# Minibinder substitutions against an ABC transporter domain

The target is the branched-chain amino acid ATP-binding cassette transporter C-terminal domain-containing protein from Actinomycetes.

Target sequence: MTVRDNVAMAIMFGRSPRSLSTARRDAAGPLDVVGLGHLAGAYPDKLNLHQRQLLEIARALAADPKVLLLDEALAGLNPAEIDNAVEVIRRVHRSGVSIVIVEHLLRVVNQLATRIVVLDRGTRLADGDPREVLTDPAVVRAYLGKRAHA

Starting binder: MPGMLILLLPNKKPSAPVPFEFDDDDDDDDDLVVVHLNVGGKEIRVMIVNKKLSPSVLREVFEVIAKMFGYSQ

A model of the two together, with the target as the first chain:
């Protein structure tokens, strides 16, 4: 299946039923949001890591979610690719989708966070403004424990 | 509108890759993980990209999501 077909299949399962031809036309929207419109005719095995991650986001958007949960979805990207992914996430958020990101990369956290919730061993350790949470001694201690392991 | 929420998980040990092999045996849509949350009688569709968290950690994340969309919404 092409990139377009992968997104079209997600459209067909995410909302009201629609024909494959309609879903293939509607695939342009999610693909444009993630910046893959020019690759709609390509096959997924021609995509690099970053492009494959963007395709997975487009497929998720095609299902018309209220919430998009990104579970460390930016692993393995270089800084320029991370910055592009951040811009994509901003476009998705502006389209009305709530976004929850599970990340440990401070580059992503610092660019996107409007509220940080820290979970440590099933306990909500902190919840609030990014600057206050990231300087909270309890959060810093939990983070240092991870660094001591590395 | 709801803001962007980022969870920092200090301990990655529970995210061992075992759960990933567990769920993704359905057709092309196996990579498309859907969860429906019921919050105050309202159904919230959650789409998950790159699911690697253990079920127990995911439950904690879903509790955070539910509070974002609870009666304060």
């Amino acid at each position: 299946m092409t990139v377009r077909d992968n997104v079209a299949m997600a459209i067909m399962f995410g909302r009201s039923p629609r024909s494959l031809s309609t879903a293939r036309r509607d695939a342009a929207g999610p693909l444009d949001v993630v910046g893959l419109g020019h690759l709609a005719g390509a096959y997924p095995d021609k995509l690099n890591l970053h492009q494959r991650q963007l395709l997975e986001i487009a497929r998720a958007l095609a299902a018309d979610p209220k919430v998009l949960l990104l579970d460390e979805a930016l692993a393995g990207l270089n800084p320029a690719e991370i910055d592009n992914a951040v811009e994509v996430i901003r476009r998705v958020h502006r389209s009305g989708v709530s976004i929850v990101i599970v990340e440990h990369l401070l580059r992503v956290v610092n660019q996107l966070a409007t509220r940080i919730v820290v979970l440590d061993r099933g306990t909500r350790l902190a919840d609030g403004d990014p600057r206050e949470v990231l300087t909270d001694p309890a959060v810093v201690r939990a983070y240092l424990g991870k660094r001591a392991h590395a | 509108m709801p803001g962007m929420l980022i969870l920092l998980l200090p301990n990655k040990k529970p995210s061992a890759p075992v759960p990933f092999e567990f769920d993704d045996d359905d057709d092309d849509d196996d990579d498309l993980v859907v969860v429906h949350l019921n919050v105050g009688g309202k159904e919230i569709r959650v789409m998950i990209v790159n699911k690697k968290l253990s079920p127990s950690v995911l439950r904690e994340v879903f509790e955070v999501i539910a509070k974002m969309f609870g009666y304060s919404q």

All structures and binding effects described here are computed predictions, not laboratory measurements.

## 1. I6Y and P10G

With I6Y and P10G, predicted binding is far weaker, so the starting binder remains the working design. Binder Ile6 lies in a strand paired with the target's sheet and packs against target Ile101, Val109, Leu112 and Ala113. Binder Pro10 rests on target Val118, Asp120 and Ala142. The variant has no reliable pose. Tyrosine may crowd the hydrophobic pocket, and glycine may loosen the loop.

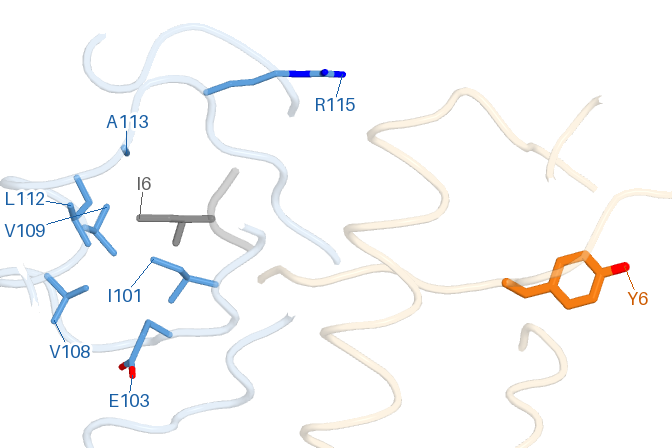
I6Y overlaid on the earlier pose, with the old side chain gray, the new one orange and target residues, including Ile101, Val109 and Leu112, blue. Here and below, any dashes link polar atoms that lie close in one sampled model; a bond that most other predictions lack is treated as absent in the text.

## 2. L32T and I65E

L32T with I65E ranks far worse and yields no trustworthy pose. Binder Leu32, in a loop, normally covers target Ala10, Arg59 and Ala60, while helical Ile65 meets target Val67 and Val100. Threonine offers less nonpolar surface, and glutamate beside valines probably pays a cost for shedding water.

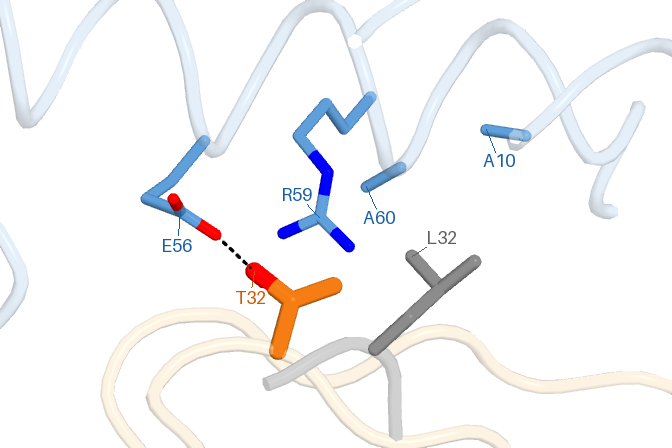
L32T near target Ala10, Arg59 and Ala60.

## 3. L8E, K12Q and E60Y

Combining L8E, K12Q and E60Y reduces predicted binding. Binder Leu8 packs on target Ile116 and Val118 and pairs with the neighbouring backbone, but the pose shifts and Glu8 only grazes target Ile99 and Thr114. Binder Gln12 loses lysine's salt bridge to target Glu72, and Tyr60 scarcely reaches target Gly122. Charge on the strand's hydrophobic face plausibly drives the shift.

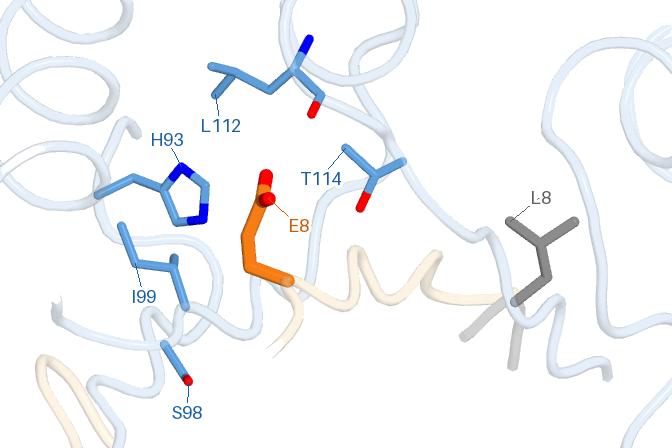
L8E near target Ile99 and Thr114, with the old binder overlaid on the new pose.

## 4. L7T, V49F and N50T

The design carrying L7T, V49F and N50T is predicted to bind far worse. Binder Leu7 ordinarily contacts target Val102 and Val117. Binder Val49, on another strand, fits against target Ile57 and Leu70, while Asn50 hydrogen-bonds to the backbone of target Asp71 and Glu72. No dependable pose emerges, perhaps because both strands are disturbed together.

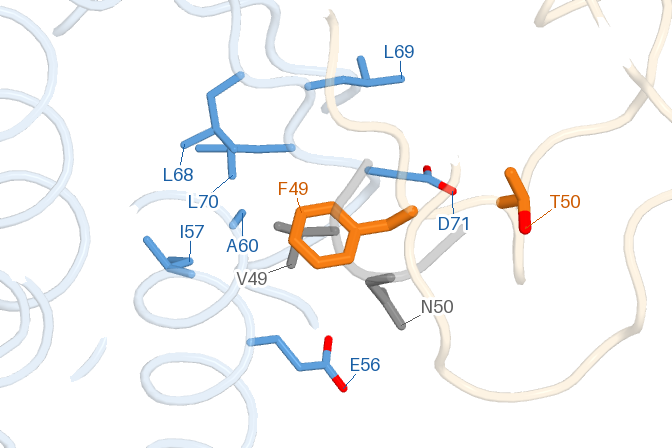
V49F and N50T near target Ile57, Leu70 and Asp71.

## 5. M1N, L7N and L9V

M1N, L7N and L9V together rank far worse, leaving the pose uncertain. Binder Met1 has no stable target contact, so suspicion falls on the other substitutions. Asparagine puts a polar amide between target Val102 and Val117, and valine shortens the side chain that reaches target Val102 and Leu119.

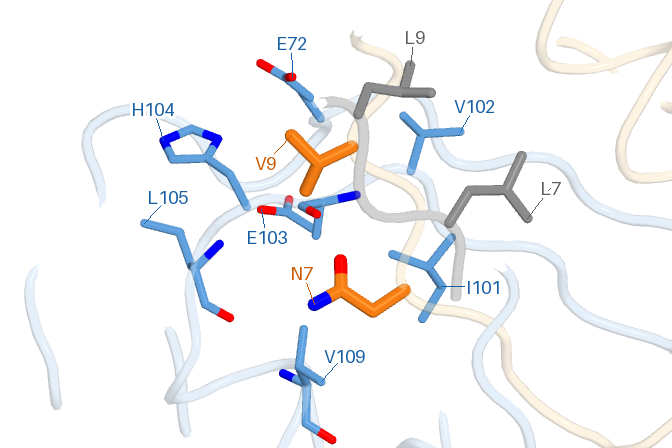
L7N and L9V near target Val102 and Glu103, overlaid on the earlier pose.

## 6. P10L and K52S

Predicted binding is reduced by P10L and K52S. Binder Leu10 gains backbone pairing with target Leu119 but loses proline's contacts with target Ala142 and Lys146. Binder Ser52 keeps the backbone bond to target Asp71 and adds a side-chain bond. Extra hydrogen bonds do not guarantee a better design, and these contacts leave the cause unclear.

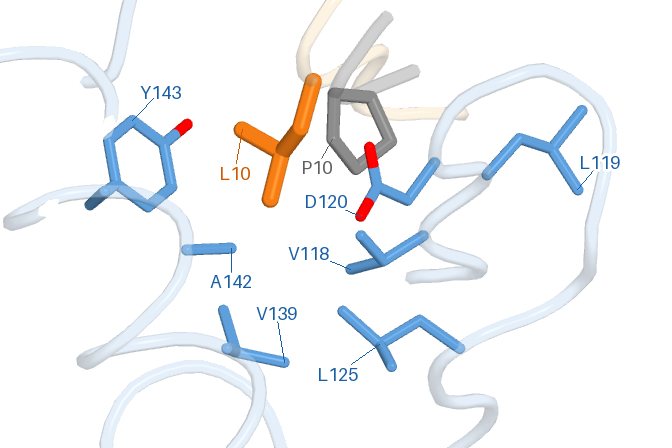
P10L near target Val118, Leu119 and Ala142.

## 7. I6S and L8I

I6S with L8I makes predicted binding far weaker, with no credible pose. Serine is probably too small and polar for the pocket around target Ile101 and Val109. Isoleucine keeps binder position 8 hydrophobic, but branches closer to the backbone than leucine and may fit differently.

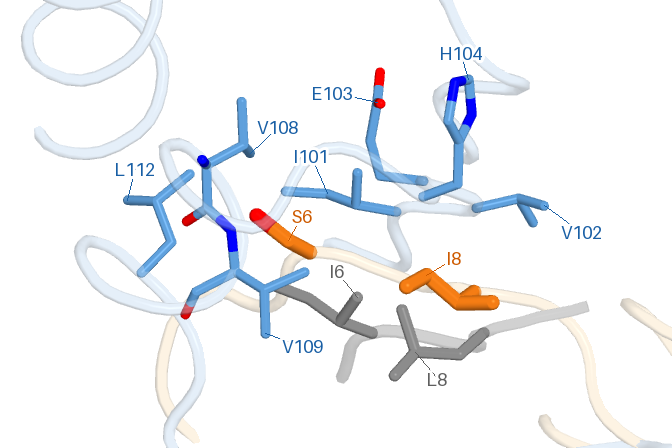
I6S and L8I near target Ile101 and Val109, overlaid on the earlier pose.

## 8. P2L, I6E and V61I

A design with P2L, I6E and V61I ranks far worse and cannot be placed reliably. Binder Pro2 bonds to target His93 through its backbone, and Val61 touches target Leu69. Both replacements stay nonpolar, making the charge introduced into Ile6's hydrophobic pocket the likeliest problem.

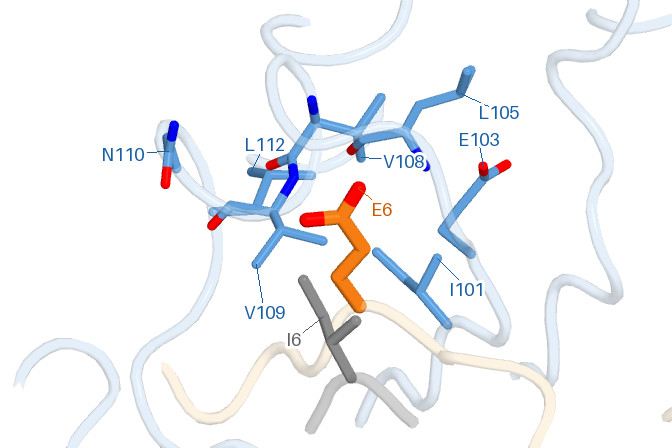
I6E near target Ile101, Val109 and Leu112, overlaid on the earlier pose.

## 9. L5D, L7I and L9Y

After L5D, L7I and L9Y, predicted binding is far weaker and the pose is unresolved. Binder Leu5 normally lies against target Val100, Arg115, Ile116 and Val117. Aspartate suits neither this largely nonpolar setting nor a β-strand, although the reshaped side chains at binder positions 7 and 9 may contribute.

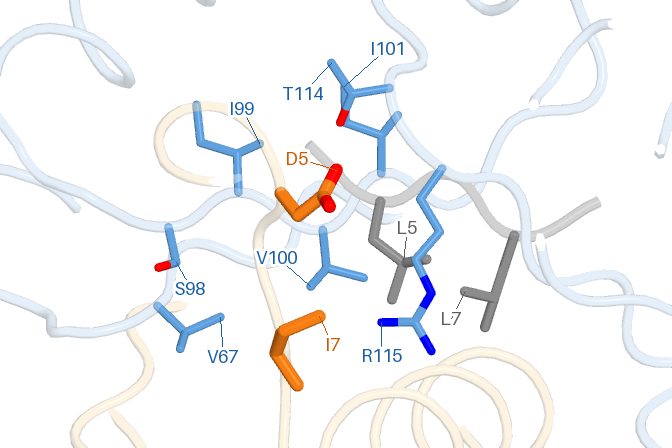
L5D and L7I near target Val100 and Arg115, overlaid on the earlier pose.

## 10. L7F, L9Y and E60Q

L7F, L9Y and E60Q give a design that ranks worse. Binder Phe7 keeps its strand pairing and additionally reaches target Val100 and Leu119. Binder Tyr9 hydrogen-bonds to target Glu72, and Gln60 to the backbone of target Gly122. These gains do not explain the decline, though binder Arg45 also approaches the similarly charged target Arg15.

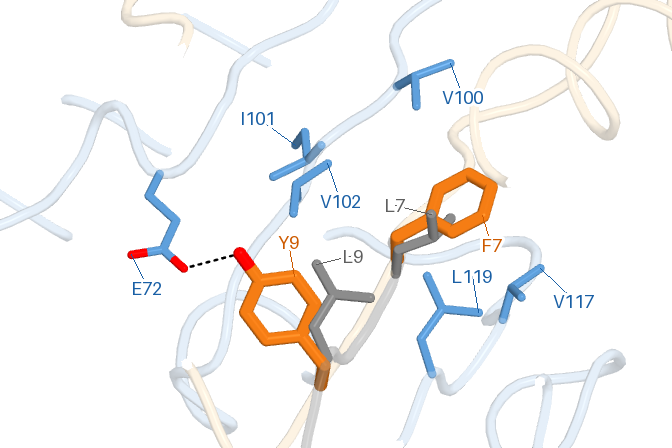
L7F and L9Y near target Glu72, Val102 and Leu119.

## 11. L8I and N50F

With L8I and N50F, the binder is predicted to bind worse. Binder Ile8 touches target Val100 instead of Ile116 and Val118 and loses its backbone pairing, suggesting a displaced strand. Binder Phe50 packs against target Gln53, Glu56 and Ala73, but its ring cannot reproduce asparagine's hydrogen bonds.

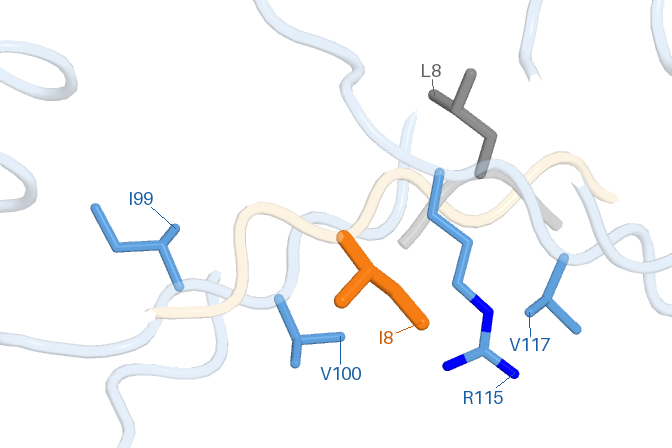
L8I near target Val100 and Val117, with the old binder overlaid on the new pose.

## 12. M4P and L8M

The pair M4P and L8M ranks far worse, without a convincing pose. Binder Met4 packs on target Ile89, His93, Ile99 and Leu112 and bonds to the backbone of target Thr114 and Arg115. Proline lacks a backbone NH and may interrupt this pairing, while flexible Met8 may replace leucine imperfectly.

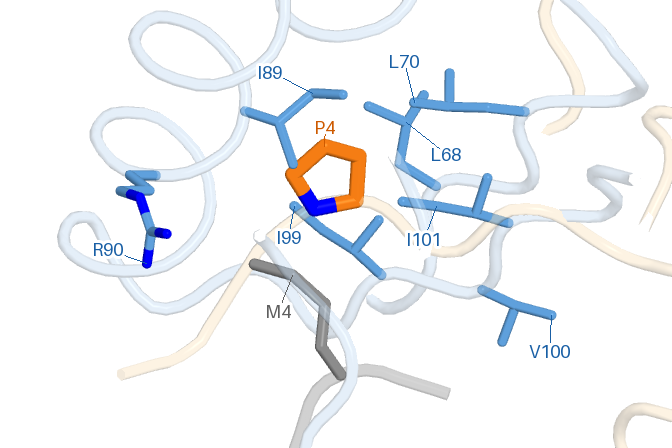
M4P near target Ile89 and Ile99, overlaid on the earlier pose.

## 13. L5V and V57D

L5V and V57D improve predicted binding, and this becomes the working design. Binder Val5 touches less of the target but retains pairing with target Ile99 and Ile101, and valine favors strands. At helix position 57, where valine made no lasting contact, aspartate hydrogen-bonds to the backbone of target Gly122. Binder Pro14 and Ser15 also engage target His104 and Glu72, respectively. Either substitution could be responsible.

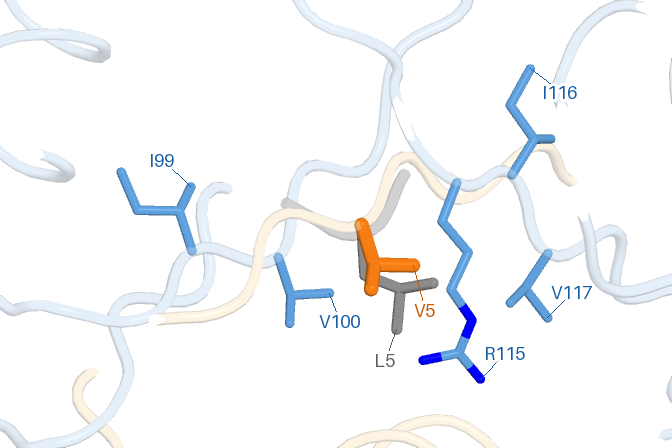
L5V near target Ile99, Arg115 and Val117.

## 14. G3N and K52R

Predicted binding is essentially unchanged by G3N and K52R, and neither is kept. Binder Asn3 preserves the bonds to target His93, Ser98 and Ile99, and Arg52 preserves that to target Asp71. All use the binder's backbone, which probably explains the tolerance.

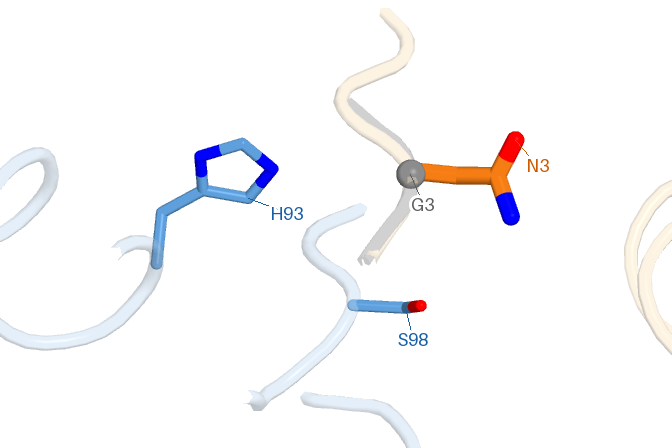
G3N near target His93 and Ser98.

## 15. I44V, K67E and F69E

The design with I44V, K67E and F69E ranks better and becomes the working design. Binder Val44 still packs on target Lys66. On the helix, Lys67 faced the like-charged target Arg124, whereas Glu67 forms salt bridges with target Arg115 and Arg124, despite nearby Asp127. Binder Glu69 keeps phenylalanine's packing partners, adding a salt bridge to target Lys66 and a hydrogen bond to Ser98. Charge complementarity is the likely shared explanation.

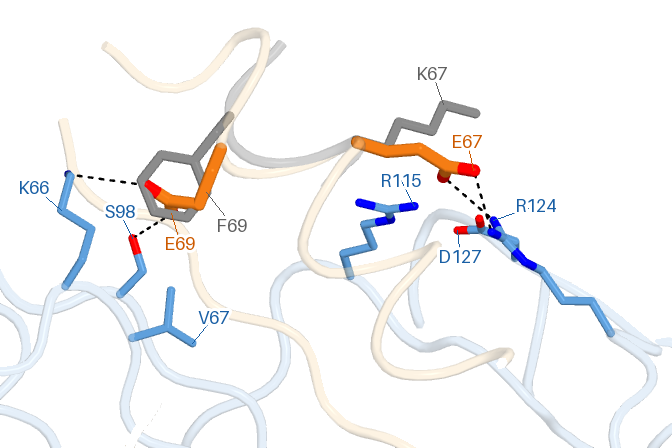
F69E and K67E near target Lys66, Ser98, Arg115 and Arg124.

## 16. K12F and E67I

K12F and E67I weaken predicted binding and are discarded. Binder Phe12 merely rests against target Glu72, and Ile67 hardly meets target Arg115 and Arg124. Both positions lose salt bridges, suggesting that these charged sites prefer opposite charges to hydrophobic cover.

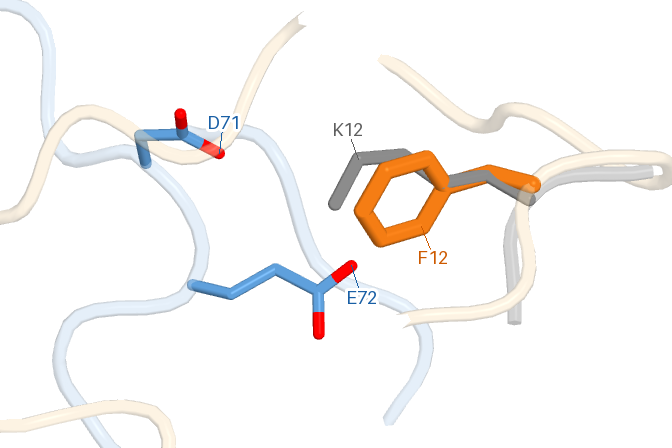
K12F near target Asp71 and Glu72.

## 17. M4L, P10I and N11D

With M4L, P10I and N11D, the design ranks about the same and is not adopted. Binder Leu4 retains contact with target His93 and Ile99. Binder Ile10 broadens its packing and pairs with target Leu119, while Asp11 loses asparagine's hydrogen bond to target Asp120. Gains and losses may cancel.

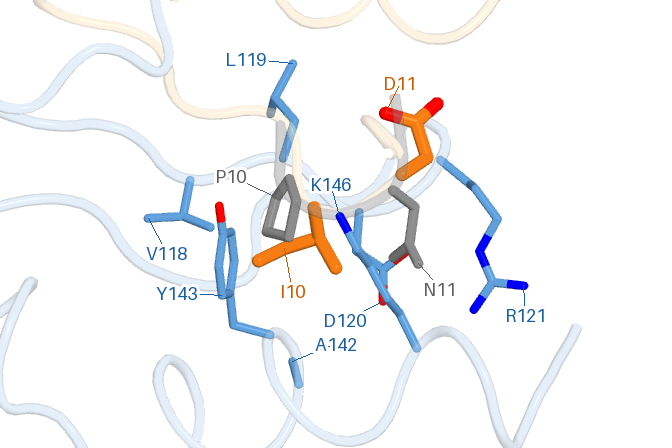
P10I and N11D near target Leu119, Asp120 and Tyr143.

## 18. P10I and D31N

P10I with D31N leaves predicted binding about level, so the working design stands. Binder Ile10 again adds contacts with target Leu119 and Asp120, and Asn31 newly touches target Glu56. Since Asn11 is retained this time, isoleucine's extra contacts seem to offer little over proline.

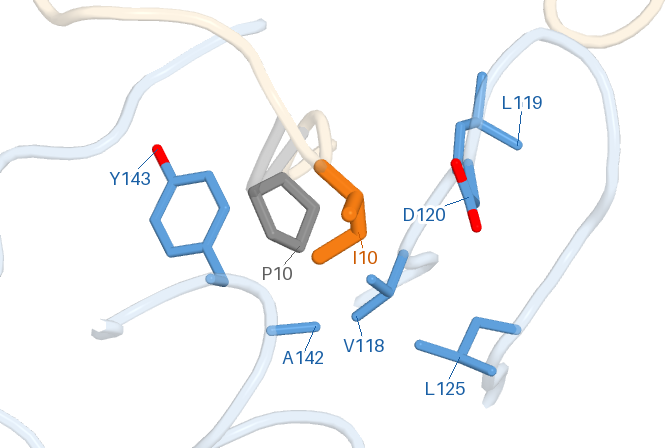
P10I near target Val118, Leu119 and Tyr143.

## What the predictions favor

The best design carries L5V, I44V, V57D, K67E and F69E and ranks far better than the starting binder.

Final binder: MPGMVILLLPNKKPSAPVPFEFDDDDDDDDDLVVVHLNVGGKEVRVMIVNKKLSPSDLREVFEVIAEMEGYSQ

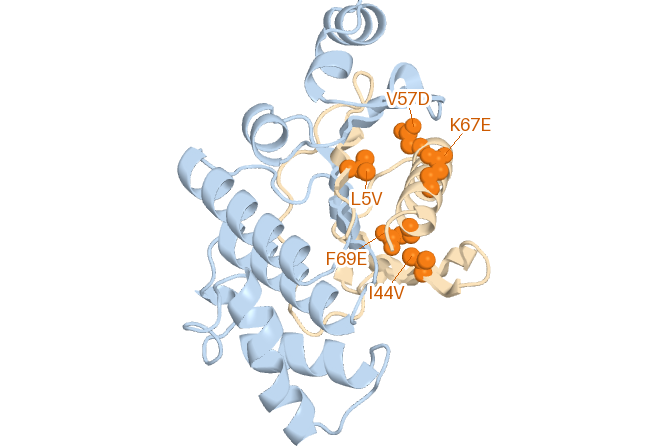
The final complex, with the target pale blue, the binder pale orange and side chains differing from the start as orange spheres.

The predictions favor a binder that completes the target's sheet. Binder residues 3 to 8 pair with target Ile99 to Glu103 and Arg115 to Leu119, while residues 45 to 49 pair with target Lys66 to Asp71. Favored side chains here are aliphatic: Val5, Ile6, Leu7, Leu8 and Val49, with methionine or leucine at 4. Binder Asn50 supplies hydrogen bonds, Leu32 and Ile65 cover nonpolar patches, and position 10 accepts proline or isoleucine.

Around this core, the models favor matched polarity: binder Lys12 by target Glu72, Asp57 by the target Gly122 backbone, Glu67 by target Arg115 and Arg124, and Glu69 by target Lys66.

They disfavor polar or aromatic replacements at binder positions 5 to 8, proline within that strand, and hydrophobic replacements for salt bridges. Even conservative swaps of Leu7 or Leu8 appear only in lower-ranking designs. Because substitutions always came in groups, these individual preferences remain inferences.